Side-chain replacements in a minibinder for a STAS domain protein

The surface this binder covers belongs to a STAS domain-containing protein from Actinomycetes. It is mostly helical, with a hydrophobic patch bordered by arginines and glutamines.

Target sequence: MTFEAYLGFTGSAATVYLSGNLTDQQVPALRRLIEQALTRPPSRLVLKMADLTGVSAAAIRCLAFAQQQLPPGAQIVLDGAGEDVRRVLAAGGLDRAVTLVTQTPPTSPAPTSPAGPAGPLAA

Starting binder, 64 residues: PSPEEIVRMLREALEAMERGGVTEENMQAFTDALVDFFKVPLPEELREEAREIFDRIDELDSNQ

Here is the predicted structure of the unmutated complex.
């Protein structure tokens, strides 16, 4: 899968759209887009990760510097990361460091939702 | 932790990796310090030092 990344702005948010496999080789491209976004420092830097199939640990370090350069009160939001990507992000501590937003809540269409999870567990 | 403690922990993790290679133990130590780095603003001089440390870790990590 070919890695693609591009930057868009909406209001006070900068959004980086990511797809494919973000390998170590691809991290410089991510860094460049983030640096571009920071020239107009946003109140929110959103990374759309729903189309990522993989992410390298170096990308996590890149995000750490982005957080340091953002204005006070600005947030990094990681949106839509799939299971494999979330596992890498959690191993790098991101689930405790930045806001992760998942698109998972609307994915419980089955009436057999496991008893005991975030769903309505009776019993 | 203070900004100085965060950078010290990052540096110590790098030094362990350089001495004995990347292991689960020293990567975990680095990860713990990285979480604090996300949360604690650093002054510019310490951010520059952290960047040098991260560049070295990226290099070691990419060789695996």
């Amino acid at each position: 899968m070919t890695f693609e990344a591009y930057l868009g702005f909406t209001g006070s948010a900068a959004t980086v759209y990511l797809s494919g496999n973000l390998t170590d080789q691809q991290v410089p491209a991510l860094r460049r887009l983030i640096e571009q976004a920071l020239t107009r420092p946003p109140s929110r830097l959103v990374l759309k990760m729903a189309d990522l199939t993989g992410v390298s640990a170096a990308a996590i370090r890149c995000l750490a510097f982005a957080q340091q350069q953002l204005p006070p009160g600005a947030q990094i939001v990681l949106d839509g990361a799939g299971e494999d990507v979330r596992r890498v992000l959690a191993a790098g501590g991101l689930d405790r460091a930045v806001t992760l937003v998942t698109q998972t809540p609307p994915t419980s269409p089955a009436p057999t939702s496991p008893a005991g999870p975030a769903g309505p567990l009776a019993a | 932790p203070s900004p100085e403690e965060i950078v010290r922990m990052l540096r110590e993790a790098l030094e362990a990796m350089e001495r004995g290679g990347v292991t689960e133990e020293n990567m975990q130590a680095f990860t713990d310090a990285l979480v604090d780095f996300f949360k604690v603003p650093l002054p510019e001089e310490l951010r520059e030092e952290a960047r040098e440390i991260f560049d070295r870790i990226d290099e070691l990590d990419s060789n695996q």

One target helix presents R61, A64, F65, Q67 and Q68, and beside it lies the stretch from G92 to V98. The binder covers them with its second and third helices and the connecting loop. Every structure and binding outcome here is computed rather than measured. Each variant is compared with the parent, the best design so far, and residues belong to the binder unless marked as the target's.

1. Problem: F37, in helix 2, rests against target A64, F65 and Q68. Does F37L leave affinity intact? Solution: Yes, predicted affinity is about the same, and the parent stays. Leucine keeps the contact with target A64 and the backbone hydrogen bond to target Q68, so the ring's extra reach seems dispensable.

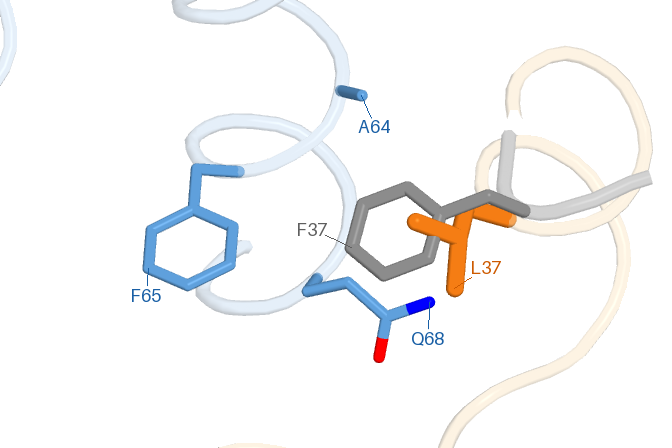
F37L beside target A64, F65 and Q68, with the old side chain gray, the new one orange and target residues blue. In every panel, a dashed line is a polar contact in that particular model; the text follows the consensus of the predictions, so the two can differ.

2. Problem: L42, in the loop, lies against target Q68 and hydrogen-bonds to it through the backbone. Weaker or stronger with L42Y? Solution: Much weaker, by prediction. No reliable binding pose emerges, perhaps because the loop cannot house a bulky ring while holding its backbone in place.

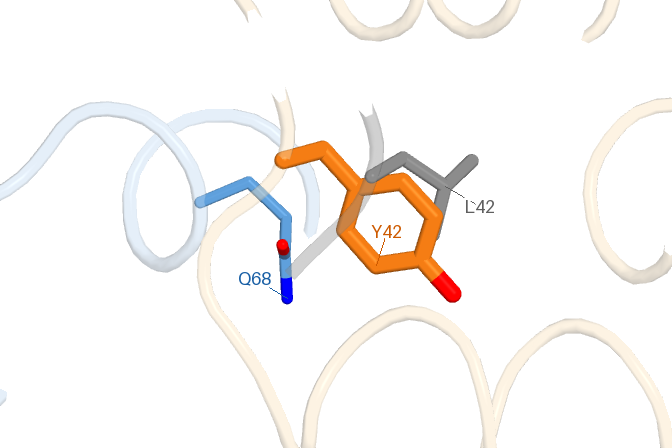
L42Y beside target Q68.

3. Problem: L42 holds target Q68, while I57, in helix 3, grazes target R61. Is L42S with I57Q worth making? Solution: Probably not; binding is predicted to fall sharply. The binder cannot be placed with confidence. Both replacements trade hydrophobic side chains for polar ones, and either could be responsible.

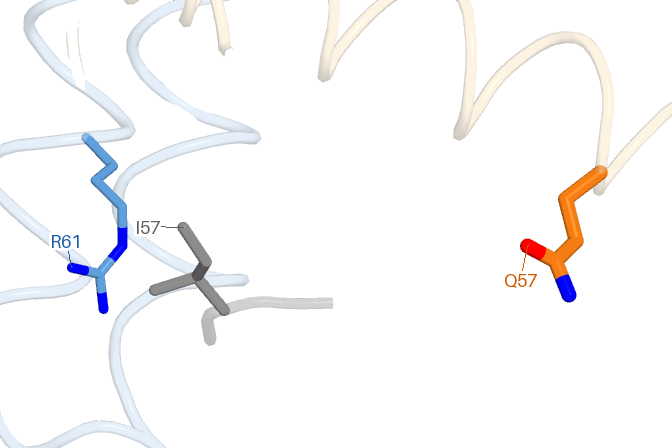
I57Q near target R61, with the variant laid onto the parent's pose.

4. Problem: D58, in helix 3, lies against target R61 and forms a salt bridge with it. Suppose we introduce D58I: what happens to binding? Solution: It probably weakens greatly. The modelled pose becomes uncertain, plausibly because isoleucine offers the arginine no countercharge.

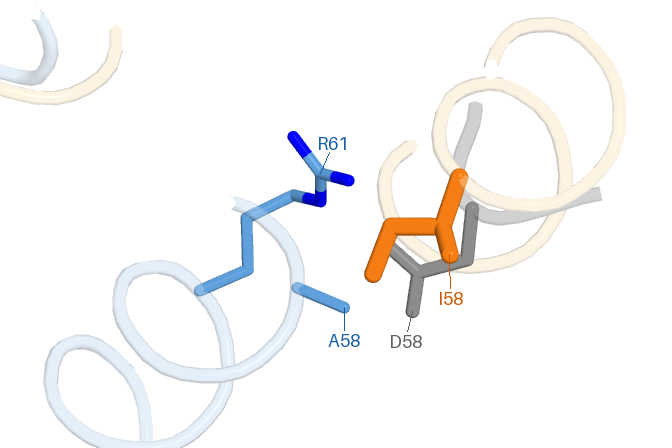
D58I near target A58 and R61, with the variant laid onto the parent's pose.

5. Problem: F38, in helix 2, nestles among target I60, L63, A64, Q67, L94, A97 and V98. R47, in helix 3, touches target Q68 and hydrogen-bonds to its backbone. Does F38Y with R47S reduce affinity? Solution: Yes, predicted affinity decreases. Tyrosine gives up part of the pocket and bonds to the backbone of target G92, while serine only brushes target F65 and Q69. The hydroxyl may suit this greasy pocket poorly, but losing the arginine could also matter.

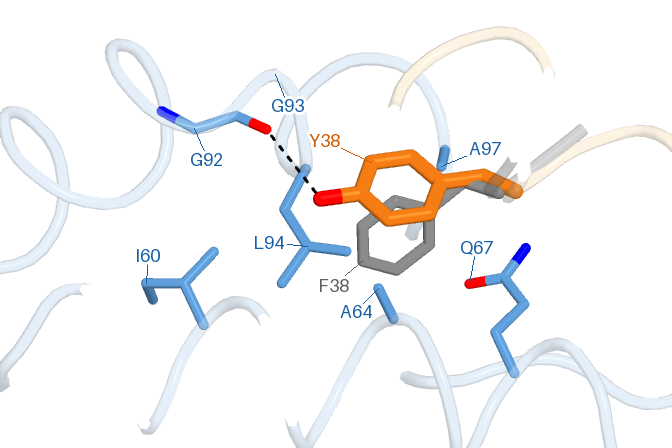
F38Y among target I60, A64, Q67, G92, L94 and A97.

6. Problem: In helix 2, V35 covers target G93 and K39 hydrogen-bonds to the backbone of target R96. Does V35Q with K39E leave affinity intact? Solution: No, predicted affinity drops. Both new side chains make only glancing contact, and F38 slips away from target L63 and V98. Glutamate forms no salt bridge with target R96, so apparently little repays the lost packing and hydrogen bond.

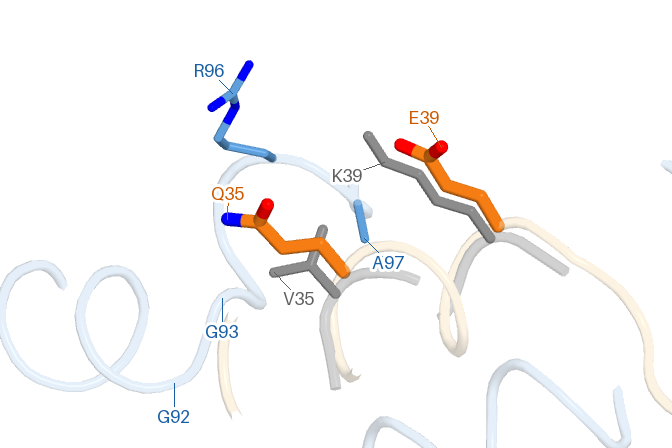
V35Q and K39E near target G92, G93, R96 and A97.

7. Problem: F38 fills the hydrophobic pocket and D58 pairs with target R61. Weaker or stronger with F38H and D58G? Solution: Far weaker in the prediction, with no dependable pose. Histidine brings polarity into the pocket, while glycine removes a charge and can loosen a helix. Either might do the harm.

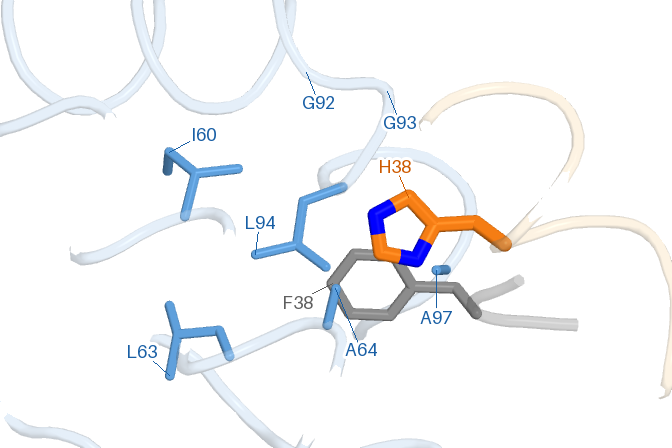
F38H among target I60, L63, A64, L94 and A97.

8. Problem: The ring of F38 reaches target I60, L63 and V98 as well as the rest of its pocket. Is F38M worth making? Solution: Probably, yes. A gain in binding is predicted, and this variant becomes the parent. Methionine keeps only target A64, Q67, L94 and A97, while L34 now meets target A64. A flexible hydrophobic chain may let the helix settle better, even though it touches less.

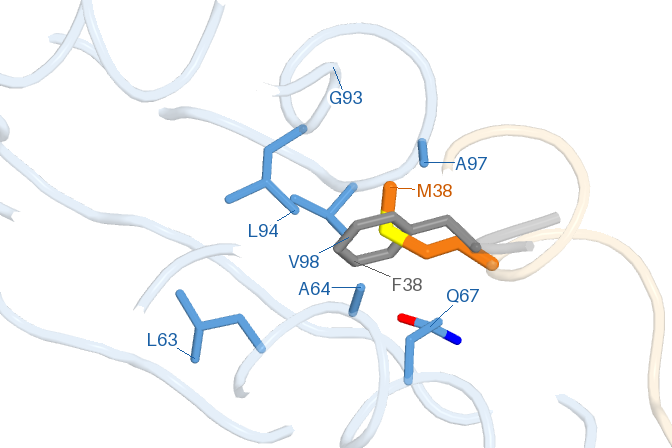
F38M among target L63, A64, Q67, L94, A97 and V98.

9. Problem: F37 contacts target A64, F65 and Q68, and I57 now leans on target R61. Suppose we introduce F37W and I57E: what happens? Solution: Binding probably weakens greatly, and no trustworthy pose remains. Tryptophan may be too large, or position 57 may need a hydrophobic side chain despite the nearby positive charge.

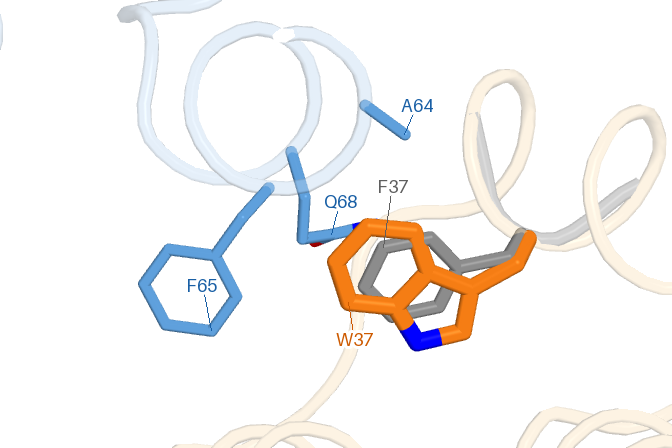
F37W beside target A64, F65 and Q68.

10. Problem: R47 lies against target Q68, and I57 against target R61. Does R47Y with I57D reduce affinity? Solution: Yes, predicted affinity falls steeply. Yet tyrosine touches target F65, Q68 and Q69, hydrogen-bonding to the last, and aspartate forms a salt bridge with target R61. These gains do not explain the result. Possible costs are the lost isoleucine packing and a new close approach of binder D61 to the like-charged target D24.

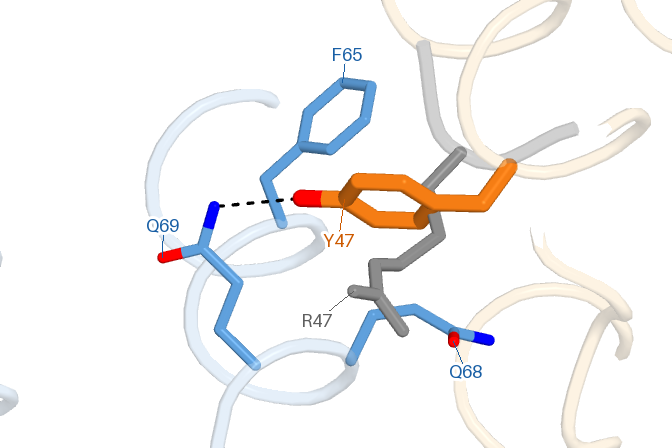
R47Y beside target F65, Q68 and Q69.

11. Problem: In helix 2, T31 sits on target G92 and L34 on target A64. Does T31V with L34M leave affinity intact? Solution: Predicted affinity actually rises greatly, and both replacements pass into the parent. Valine stays on target G92, methionine spans target R61 and A64, and D61 gains packing against target R61. Shedding a hydroxyl and extending hydrophobic contact could each help, but this variant cannot separate them.

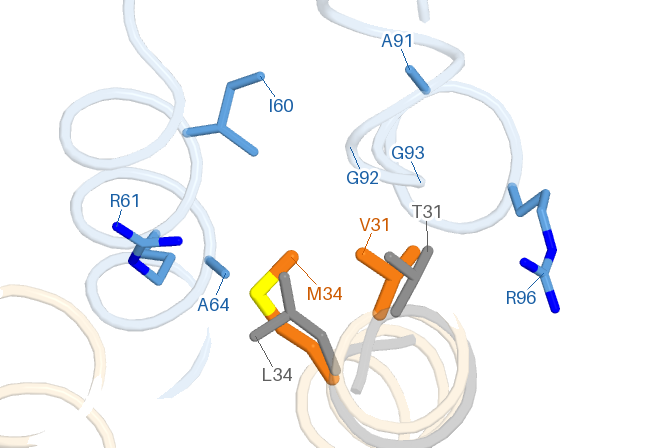
T31V and L34M near target R61, A64, G92 and G93.

12. Problem: F30, in helix 2, presses against target R61. Weaker or stronger with F30L? Solution: Weaker, as modelled. Leucine hardly reaches the arginine, and F54 and D61 also lose their packing against it. The aromatic ring probably helps position it for these neighbours.

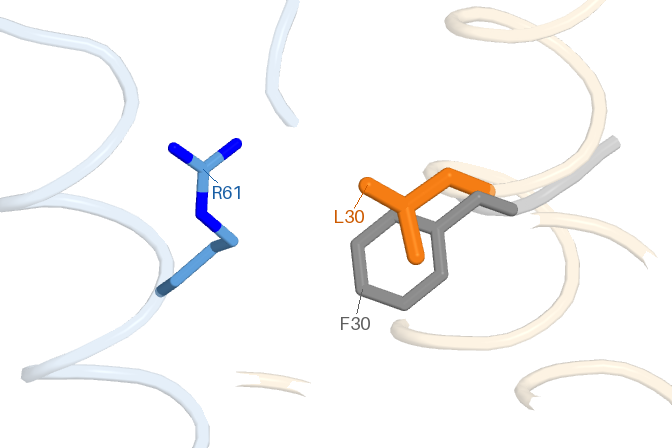
F30L beside target R61.

13. Problem: M34 spans target R61 and A64. Is M34V worth making? Solution: Not for binding; little change is expected, and the parent keeps methionine. Valine merely skims target A64, while D55 gains a salt bridge with target R31. Methionine's reach thus seems unnecessary, which hints, without proving, that T31V matters in variant 11.

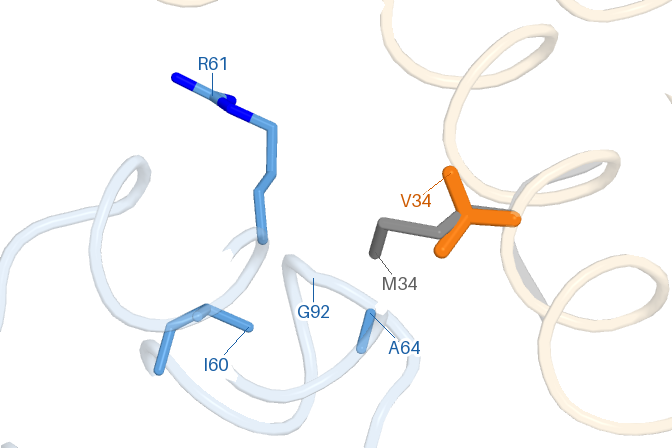
M34V near target I60, R61, A64 and G92.

14. Problem: P41, in the loop, grazes target Q68, and F54, in helix 3, lies across target R61 and F65. Suppose we introduce P41L and F54S: what happens? Solution: Binding is expected to weaken sharply. Serine touches only target F65, M34 loses its contacts, and L42 loses its hydrogen bond to target Q68. The missing ring, a slacker loop without proline, or both may be the cause.

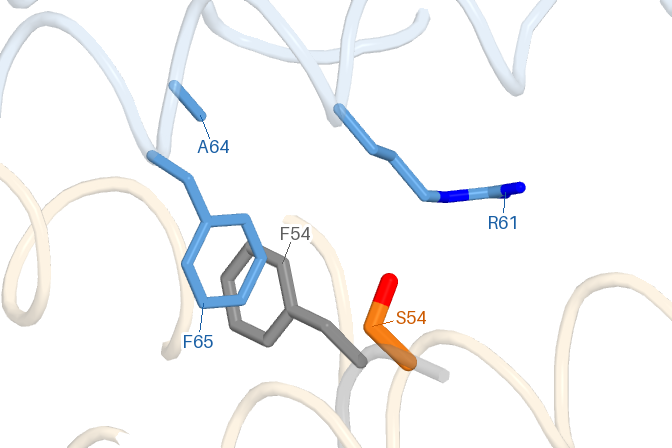
F54S beside target R61, A64 and F65.

15. Problem: V35 covers target G93 and R96, and D58 pairs with target R61. Does V35T with D58G reduce affinity? Solution: Yes, computed affinity decreases greatly. Both new residues scarcely meet the target, and I57 and D61 lose packing against target R61. The missing salt bridge is a likely cause, in line with variant 4, though threonine's polarity may contribute.

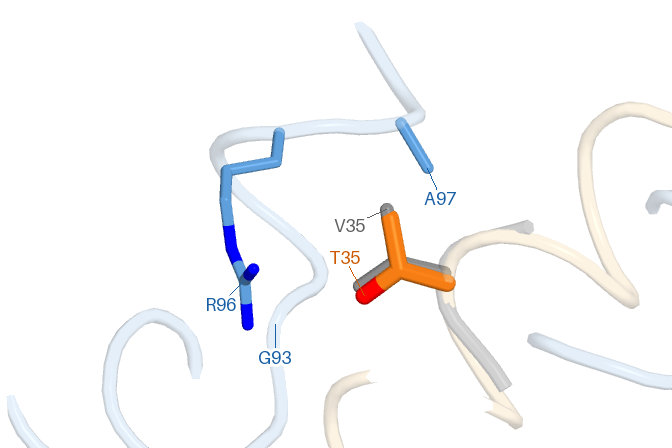
V35T near target G93, R96 and A97.

16. Problem: F37 touches target F65, and both F37 and L42 hold target Q68 through packing and backbone hydrogen bonds. Does F37R with L42V leave affinity intact? Solution: No, predicted affinity drops steeply. The pose is too uncertain to read, but a charge at 37 or a shorter, branched side chain at 42 could disturb the fit around that glutamine.

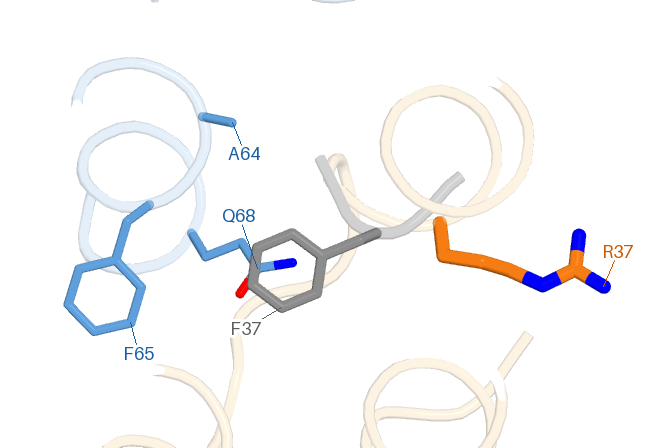
F37R beside target A64, F65 and Q68.

17. Problem: In this parent, R47 rests on target F65, while its helix 3 neighbour E48 has no lasting target contact. Weaker or stronger with R47K and E48R? Solution: Stronger, by prediction, and both are carried forward. Lysine lies against target Q68, and R48 likewise finds no steady partner on the target. The contacts do not explain the gain or show which replacement supplies it.

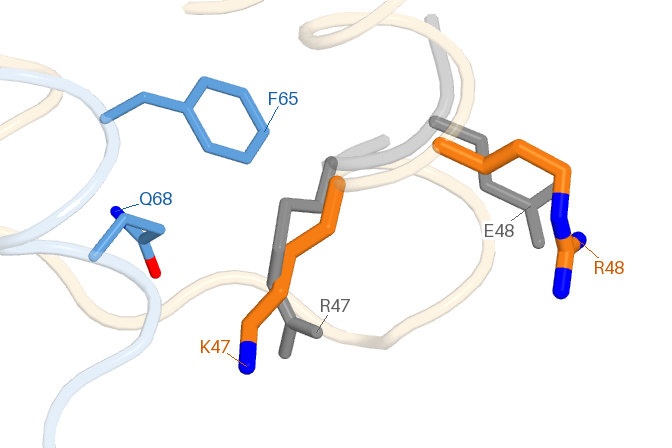
R47K and E48R with target F65 and Q68.

18. Problem: M38 sits among target A64, Q67, L94 and A97, and K47 touches target Q68. Is M38A with K47I worth making? Solution: Probably not; binding is predicted to fall. Isoleucine contacts target F65 and Q68, but alanine no longer reaches target L94 or A97. An underfilled pocket is a plausible cause, although the lost lysine may count too.

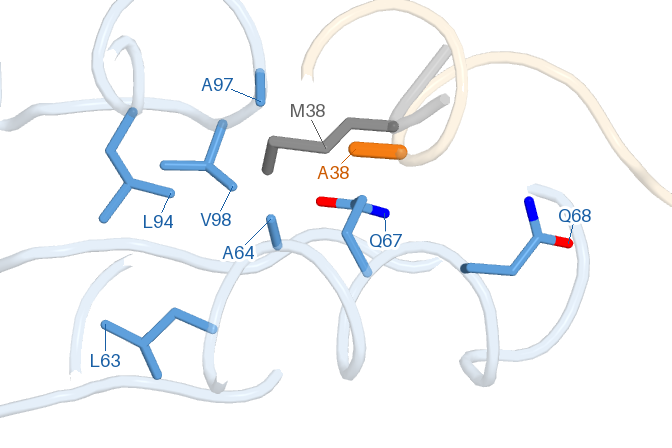
M38A among target A64, Q67, L94 and A97.

19. Problem: K47 touches target Q68, while D61, in helix 3, lies against target R61 and forms a salt bridge with it. Suppose we introduce K47M and D61L: what happens? Solution: Binding probably weakens greatly. Methionine meets target F65 and Q68, L42 loses its packing against target Q68, and the new leucine only brushes target R61. The broken salt bridge is a likely cost, though it is not tested alone.

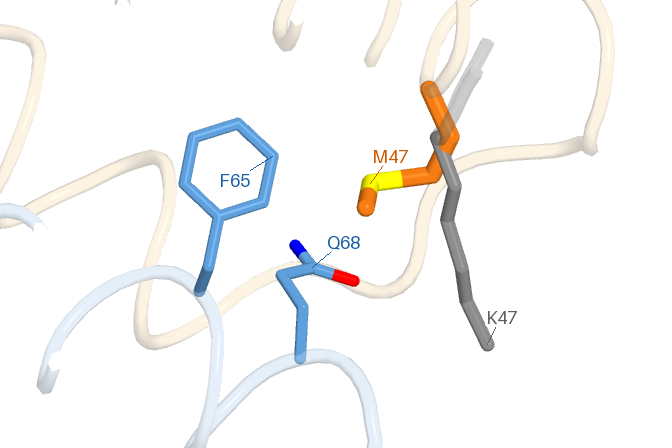
K47M beside target F65 and Q68.

The best design overall is variant 17. It carries T31V, L34M, F38M, R47K and E48R, and is predicted to bind far better than the start, with a confidently modelled interface.

Final sequence: PSPEEIVRMLREALEAMERGGVTEENMQAFVDAMVDFMKVPLPEELKREAREIFDRIDELDSNQ

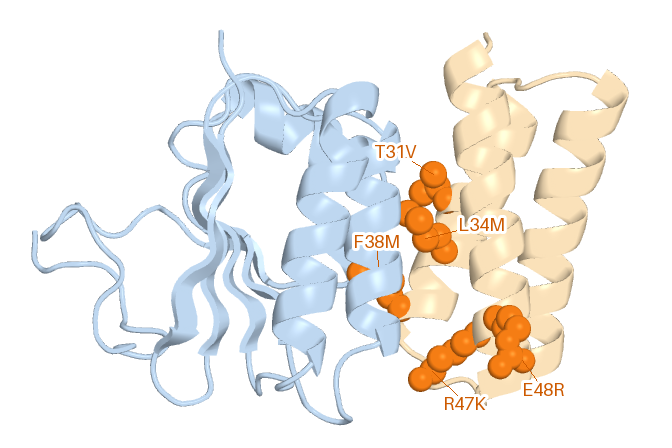
The final complex, with the target pale blue, the binder pale orange and side chains that differ from the start as orange spheres.

What, then, does this target want from a binder? The predictions favor surrounding target R61 with both hydrophobic packing and negative charge: aromatic rings at binder positions 30 and 54, isoleucine at 57, and aspartates at 58 and 61. Single replacements support F30 and D58, while the evidence for the others comes from pairs.

In the pocket lined by target A64, L94 and A97, the predictions favor flexible methionine over phenylalanine at 38. Variants with tyrosine, histidine or alanine there all fare worse, each alongside a second replacement. Nearby, the favored design lays valines 31 and 35 over target G92 and G93, and K39 bonds to the backbone of target R96. Position 34 accepts methionine or valine.

Around target Q68, the predictions favor preserving the backbone hydrogen bonds from 37, 40 and 42, with phenylalanine or leucine at 37, leucine at 42, and K47 together with R48. They argue against tyrosine at 42 and, less directly, against tryptophan or arginine at 37 and polar side chains at 35, 54 and 57. An added contact, even a salt bridge, is no guarantee of better predicted binding.